Nanobody designs against a MarR family transcriptional regulator for hemolysin

Target, from Hyphomicrobiales (possibly one domain of the protein): MTIAYDRVFSRRREVAFALHDAARMLRTYSDHRARELNTTRAQWAVLVRLQRCEGAKQSELAELLDIAPITLARLVDKLDAAGLVERRADPTDRRAHRLHLTDKAIPALGALGALAEDVMSRALAGVDDATVEAILVGLATIKANLKSELHPGACHK

Starting nanobody (VHH): EVQLVESGGGLVQPGGSLRLSCAASGGTSSIPVMGWFRQAPGKEREFVAAITIEGGSAAYADSVKGRFTISADNSKNTAYLQMNSLKPEDTAVYYCAKLDALKATDWGQGTLVTVSS

The predicted pose of the binder on its target:
Amino acid sequence: MTIAYDRVFSRRREVAFALHDAARMLRTYSDHRARELNTTRAQWAVLVRLQRCEGAKQSELAELLDIAPITLARLVDKLDAAGLVERRADPTDRRAHRLHLTDKAIPALGALGALAEDVMSRALAGVDDATVEAILVGLATIKANLKSELHPGACHK
Amino acid sequence: EVQLVESGGGLVQPGGSLRLSCAASGGTSSIPVMGWFRQAPGKEREFVAAITIEGGSAAYADSVKGRFTISADNSKNTAYLQMNSLKPEDTAVYYCAKLDALKATDWGQGTLVTVSS
Repeated sequence: MTIAYDRVFSRRREVAFALHDAARMLRTYSDHRARELNTTRAQWAVLVRLQRCEGAKQSELAELLDIAPITLARLVDKLDAAGLVERRADPTDRRAHRLHLTDKAIPALGALGALAEDVMSRALAGVDDATVEAILVGLATIKANLKSELHPGACHK
Repeated sequence: EVQLVESGGGLVQPGGSLRLSCAASGGTSSIPVMGWFRQAPGKEREFVAAITIEGGSAAYADSVKGRFTISADNSKNTAYLQMNSLKPEDTAVYYCAKLDALKATDWGQGTLVTVSS
């Protein structure tokens, strides 16, 4: 039995499991914390993503968030009713809507920013800066490799 | 239903410092996040800083990073904003806020900060 070969192959599979588990646990914890601000992780994710891609088509945002279009529509309906997001007609496609943050979103994003810092401070306790950087580089590389196998969304920048 | 009382504003020369306080009272529940916003004459209200009251974790606007520090006293539901290296561009009415993601923000009445030589 070649221990070195088996260990390398086994470690690569462990990355996939570790990534899935860590992401699931972070989503669960973030959703528990989001209740402190009377929101959900899903609504939180929409606001944060739209802050980086203001004016995105609703369909493009659903792809970026990896959720079904109907799921995003329901989230946007709630955020619109709260006055945080508004739909505007797409000047180049009258059947499409582009999503914009309102001025009322500024306080909401401020609150979520502080909460995000707290969540990550707890999640990264005991992880030094060099390890954080290594994680970021590794994850960016994985995303780039997989993106070349998939087609990108409009707000990939 | 939550009442927010700001204090500590005033006139200061460029390069000076001020410390703002915001005490929250009333309401029925704990306040998980408090923040500071500011509005200069003729401009829109803008975010300055926010803090989780229990955890003490903070977020800042880029324009104030390194100069302003937000802190909290969880036992008093009070947030503080230490403003150092003040610039004329920091002149504004500063508003304390109880922050929420979906519900309307509860605002204080504001305290004026004037930075002028």

The site is mostly helical. Target E36 and L37, with the adjoining loop residues N38 and T39, meet the binder's CDR1 and CDR3. The target's helical stretch from I106 to D118 meets the framework and all three CDRs, with its acidic E117 and D118 facing CDR2. Numbering is sequential along each chain, with no antibody scheme applied. All structures and binding effects here are computed estimates that only experiments could confirm.

Design 1. The substitutions are S57R in CDR2 and L102N and T105L in CDR3. S57 packs against target E117 and D118 and hydrogen bonds to D118, L102 rests on target T39, and T105 on target P107. Once this variant is adopted, the binder is predicted to bind far more loosely. No reliable pose emerges. Arginine might seem suited to an acidic patch, but it may be too long to replace serine's close hydrogen bond, and either CDR3 substitution could also be responsible.

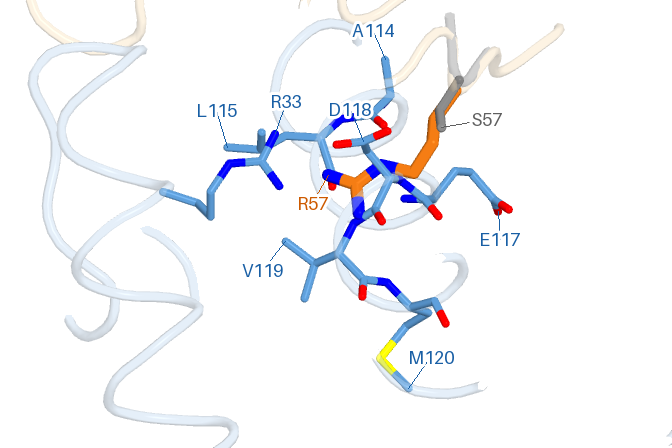
S57R on the earlier pose near target E117 and D118, with the old side chain gray, the new one orange and target residues blue. Each close-up shows one of several predicted models, with close polar atoms joined by dashes; the text follows the consensus of the predictions, so the two can differ.

Design 2. L99G and D100N alter neighbors in CDR3. L99 packs on target P107 and A111, while D100 touches target L37 and hydrogen bonds to N38. Scoring the pair suggests much poorer binding, and the binder cannot be placed with confidence. Glycine probably gives up nonpolar packing and loosens the loop, while asparagine keeps aspartate's shape but changes its charge and hydrogen bonding.

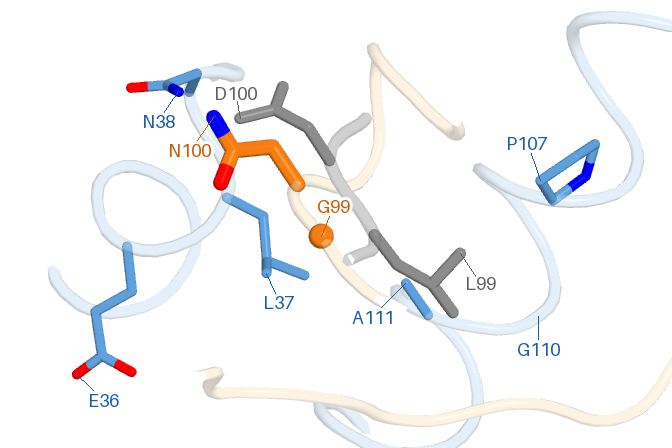
D100N and L99G near target L37, N38, P107 and A111.

Design 3. G55A in CDR2 comes with L99S. G55 only grazes target D118 and R122, and L99 lies against target P107 and A111. Under these substitutions, predicted affinity moves sharply downward, with no dependable pose. A small polar serine plausibly covers proline and alanine less well than leucine does, though G55A may contribute.

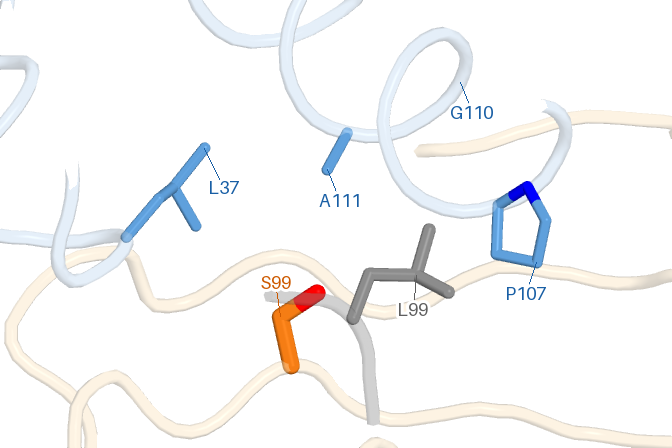
L99S on the earlier pose near target P107, G110 and A111.

Design 4. L102K and K103L swap two CDR3 residues that contact target T39 and N38, respectively. With the swap adopted, the modelled binder holds the target much more loosely, and its placement is uncertain. The loop's composition is unchanged, so order appears to matter: lysine may fit poorly where leucine packs, and leucine offers nothing polar to the target's asparagine.

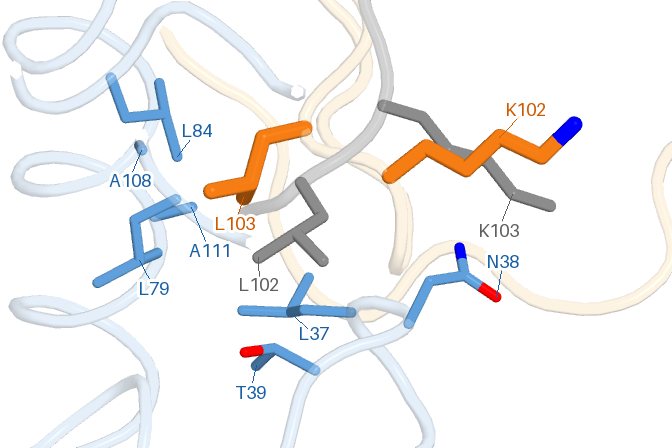
L102K and K103L on the earlier pose near target N38, T39 and L84.

Design 5. G55S and L99M replace the glycine at the edge of target D118 and R122 and the leucine on target P107 and A111. Scoring them suggests better binding. S55 hydrogen bonds to target D118, and M99 keeps leucine's contacts while also reaching target G110, although binder T52 loses its packing on D118. A hydroxyl suits a carboxylate, and flexible methionine can settle on the flat surface that glycine and alanine leave on a helix, so either may account for the gain. This becomes the best design so far.

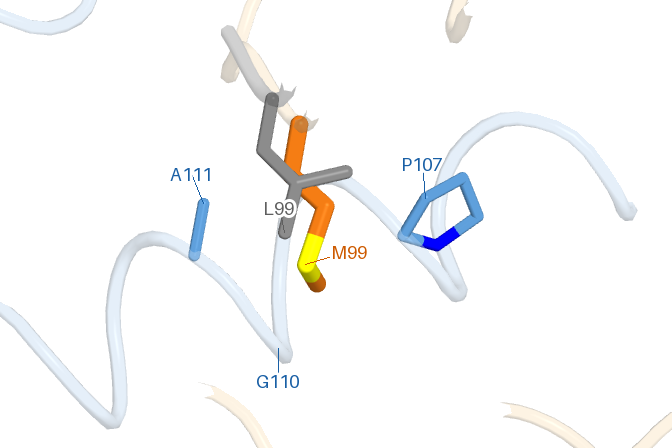
L99M beside target P107, G110 and A111.

Design 6. On that new base, A50I and S55K alter CDR2. A50 makes only slight contact with target G110 and A114, and S55 hydrogen bonds to target D118. Under this pair, computed affinity falls steeply, and no trustworthy pose is found. Isoleucine may crowd the helix, and lysine removes the hydroxyl that engages the target's aspartate.

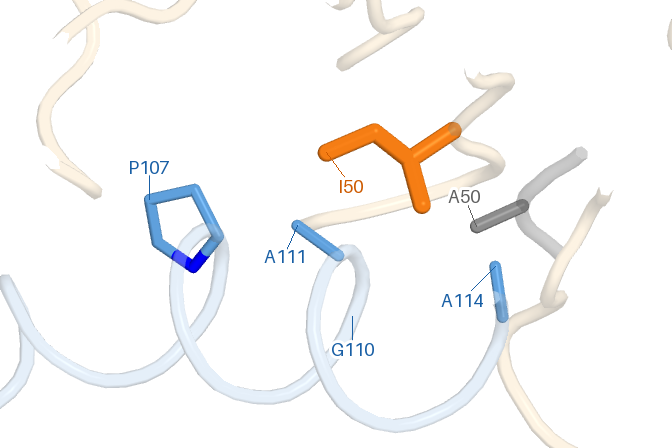
A50I near target G110, A111 and A114.

Design 7. V33A, I51W and A101L touch every CDR. V33 packs on target L37 and A111, and I51 just brushes target A114. A101 forms a backbone-to-backbone hydrogen bond with target L37 and nestles against L37, T39 and L112. Once the variant is adopted, binding is expected to be far looser, and the complex has no convincing arrangement. Leucine could overfill alanine's space, but a smaller residue at 33 and a bulky tryptophan at 51 are also possible causes.

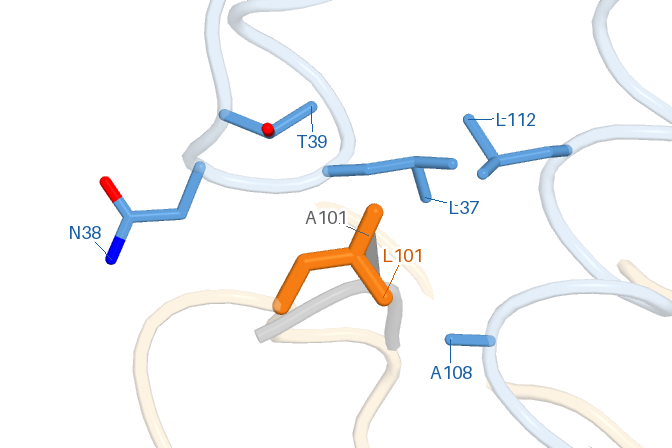
A101L near target L37, T39 and L112.

Design 8. A50S and I51D in CDR2 accompany D100Q. A50 and I51 lightly touch the target helix around A114, while D100 packs on and hydrogen bonds to target N38. Scoring this combination suggests much weaker binding, without a reliable pose. Glutamine may overshoot the target's asparagine. Position 51 usually faces into a nanobody's core, so a charge there could also unsettle CDR2.

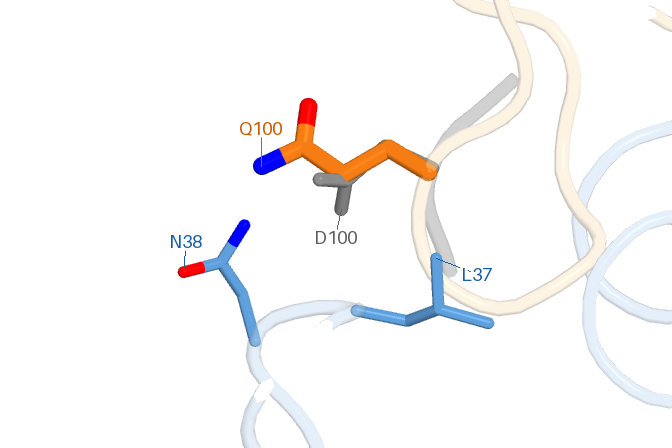
D100Q on the earlier pose near target L37 and N38.

Design 9. V33F and A50N change the valine on target L37 and A111 and the alanine near target G110 and A114. Under these substitutions, modelled affinity drops a long way, and the binding position is unresolved. Both new side chains are larger and may hold the binder off the helix. Position 50 has never changed alone, however, so its role remains uncertain.

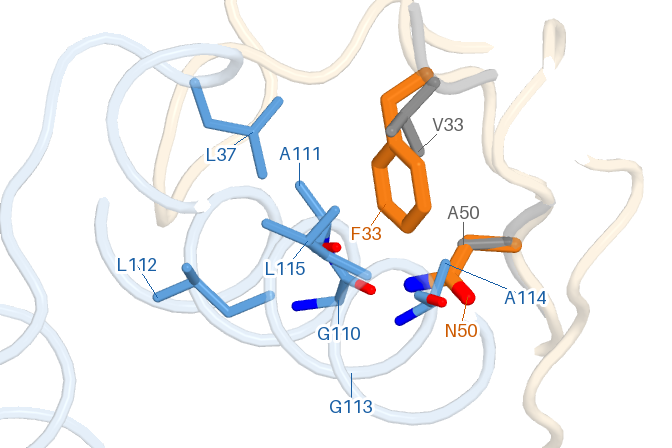
V33F and A50N on the earlier pose near target L37, G110, A111 and A114.

Design 10. The substitutions are A50I, S55R and L102A. A50 skims target G110 and A114, S55 bonds to target D118, and L102 packs on target T39. With these adopted, the binder is predicted to bind much more loosely, and no pose is credible. As in design 6, isoleucine at 50 comes with a long cation at 55, so their effects cannot be separated. Alanine at 102 probably sacrifices packing as well.

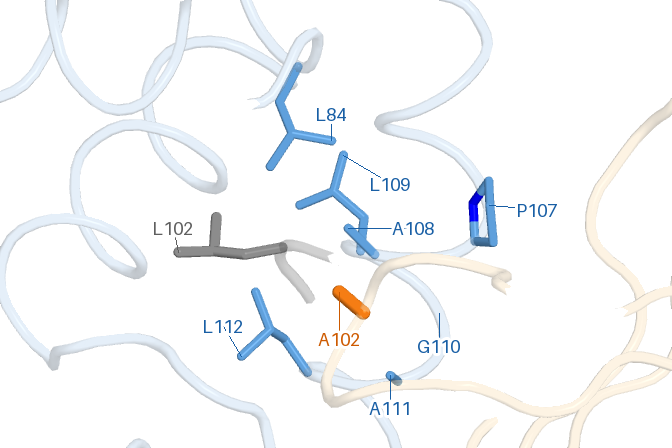
L102A on the earlier pose near target L84, A108 and L112.

Design 11. D100E and A101Q lengthen two CDR3 side chains. D100 hydrogen bonds to target N38, and A101 sits against target L37, T39 and L112. Scoring the pair suggests poorer binding. E100 loses the hydrogen bond and merely grazes target L37. Q101 keeps the backbone bond to L37 but packs on target N38 in place of alanine's partners. Binder L102 gains target A108 and L112 and binder A59 gains A114, while binder M99 leaves target G110 and T105 leaves P107. The longer side chains seem to displace the loop from its close fit.

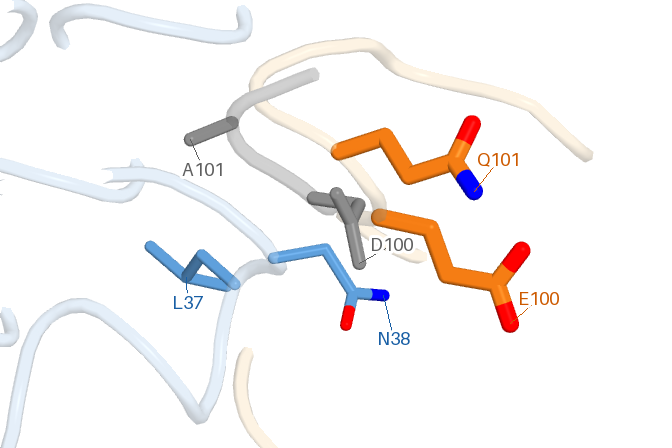
A101Q and D100E near target L37 and N38, with the old binder laid onto the new pose.

Design 12. S55K is paired with L102I. S55 hydrogen bonds to target D118, and L102 lies on target T39. Under this pair, predicted affinity moves far downward. I102 still touches T39, whereas K55 packs on target D118 and R122, loses the hydrogen bond and brings its positive charge close to the arginine. The lost bond and repulsion are the likelier explanation, though isoleucine's different branching may matter too.

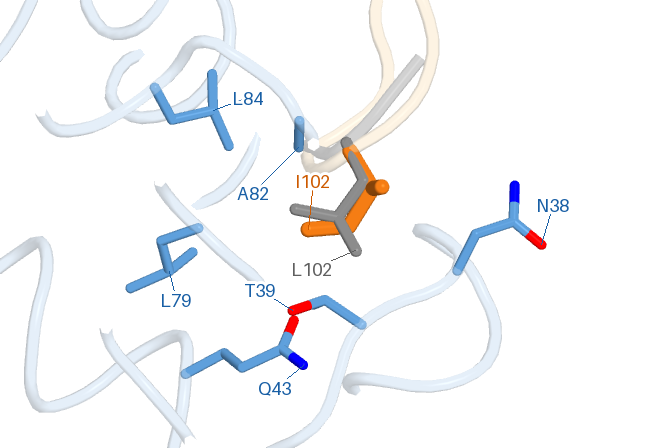
L102I near target T39, L79, A82 and L84.

Design 13. A59L in CDR2 comes with D100E. A59 packs on target G113, and D100 bonds to target N38. Once this variant is adopted, the binder is expected to bind more loosely. The pose shifts: L59 meets target L37 and L115, and E100 keeps only a faint contact with N38. Binder F47 gains target A111 and A114, and binder T52 leaves A114 to hydrogen bond with the backbone of target E36. Binder V33 loses target A111, and binder E44 moves away from the like-charged target D103. Leucine may be too large to lie over the target's glycine, and glutamate again fails to reproduce aspartate's bond.

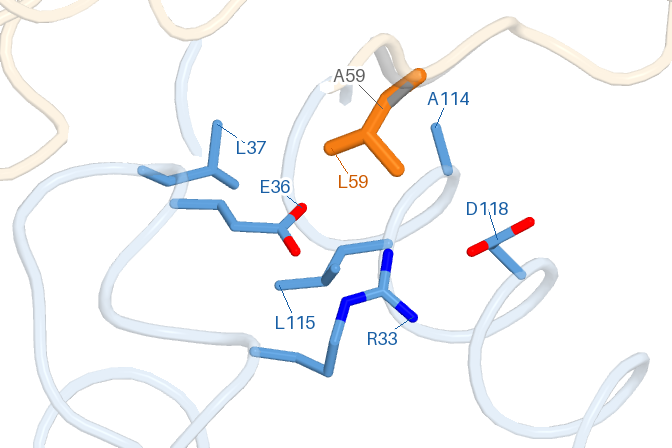
A59L near target L37, A114 and L115, with the old binder laid onto the new pose.

Design 14. I51F and T52V alter adjacent CDR2 residues. I51 has marginal contact with target A114, and T52 packs on it. Scoring them suggests better binding. F51 remains marginal, while V52 packs on target D118. Binder F47 gains target I106 and P107, binder A50 settles on G110, and binder E44 moves away from D103, although binder M99 and D100 lose packing on target G110 and N38, respectively. Valine trades threonine's hydroxyl for a methyl, which may suit the nonpolar surface around target A114 and L115, but neither substitution is isolated. This is now the best design so far.

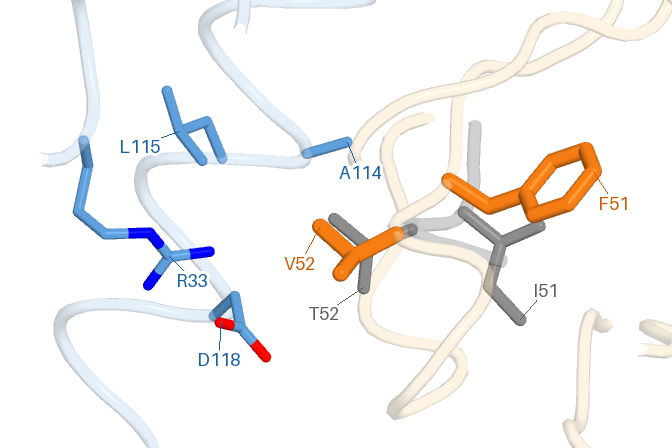
T52V and I51F near target A114, L115 and D118.

Design 15. P32V and M34L in CDR1 accompany F51I, which restores the original isoleucine. P32 packs on target E36, M34 has no consistent target contact, and F51 grazes target A114. Under these substitutions, computed affinity moves upward. V32 reaches target L37 as well as E36, L34 stays off the interface, and I51 remains marginal. Binder M99 regains target G110 and binder D100 packs on L37, while the previous gains at binder F47 and A50 disappear and E44 is again near target D103. Added nonpolar packing at 32 is a plausible cause, though the other substitutions could act through loop shape. This becomes the best design so far.

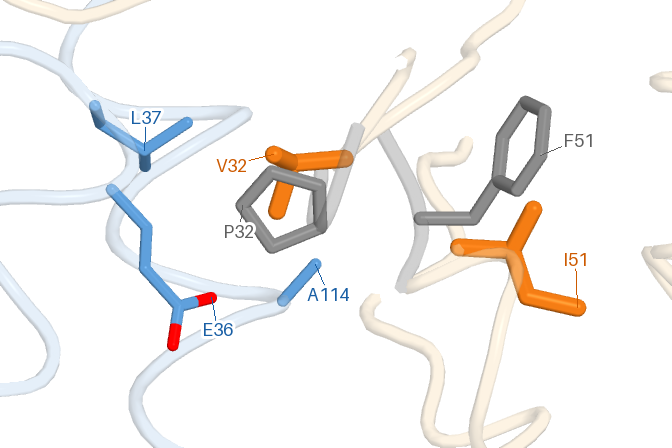
P32V and F51I near target E36, L37 and A114.

Design 16. The substitutions are V33T and V52I. V33 packs on target L37 and A111, and V52 on target A114, L115 and D118. With both adopted, the binder is predicted to bind far more loosely. T33 keeps A111 but loses L37, I52 loses D118, and binder L102 loses a contact with target A82. A hydroxyl probably suits the target's leucine poorly, and isoleucine's extra carbon may disturb the fit against the helix.

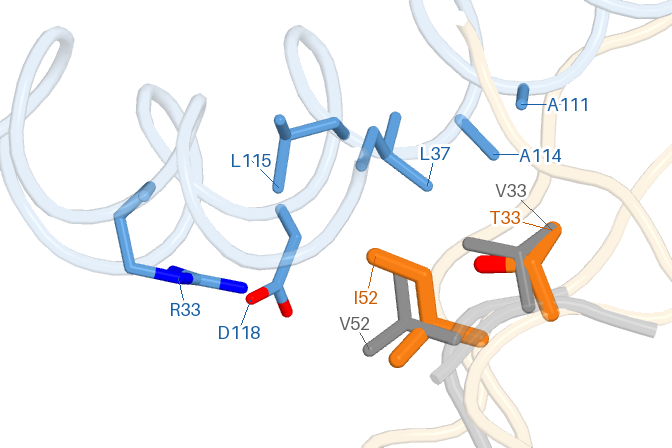
V52I and V33T near target L37, A111, A114, L115 and D118.

Design 15 is the best overall, with a confidently modelled interface and much stronger predicted binding than the start. It carries P32V, M34L, T52V, G55S and L99M.

Final sequence: EVQLVESGGGLVQPGGSLRLSCAASGGTSSIVVLGWFRQAPGKEREFVAAIVIESGSAAYADSVKGRFTISADNSKNTAYLQMNSLKPEDTAVYYCAKMDALKATDWGQGTLVTVSS

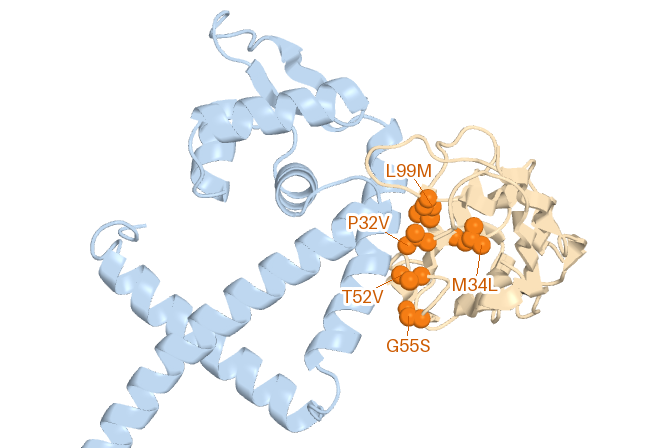
The final complex, with the target pale blue, the binder pale orange and side chains that differ from the start as orange spheres.

The predictions favor a close, mostly nonpolar fit with short polar side chains at its edges, though every substitution was assessed alongside others. On the binder, they favor valines at 32 and 33 against target L37, valine at 52 against target A114, L115 and D118, and methionine at 99 over target P107, G110 and A111. Binder F37, F47 and T105 also rest on that helical stretch, while L102 covers target T39, A82 and L84. Alanine is preferred at binder 50, 59 and 101, the last of which bonds through its backbone to target L37. For polar contacts, the predictions favor serines at 55 and 57 bonding to target D118, and aspartate at 100 bonding to target N38, with K103 alongside.

They disfavor variants with long cations at 55 or 57, despite the acidic patch, since target R122 lies nearby. Other changes to avoid are extra bulk at 50, 59 or 101, glycine or serine at 99, and replacement of V33, D100 or L102, where even conservative substitutions appear only in designs with weaker predicted binding.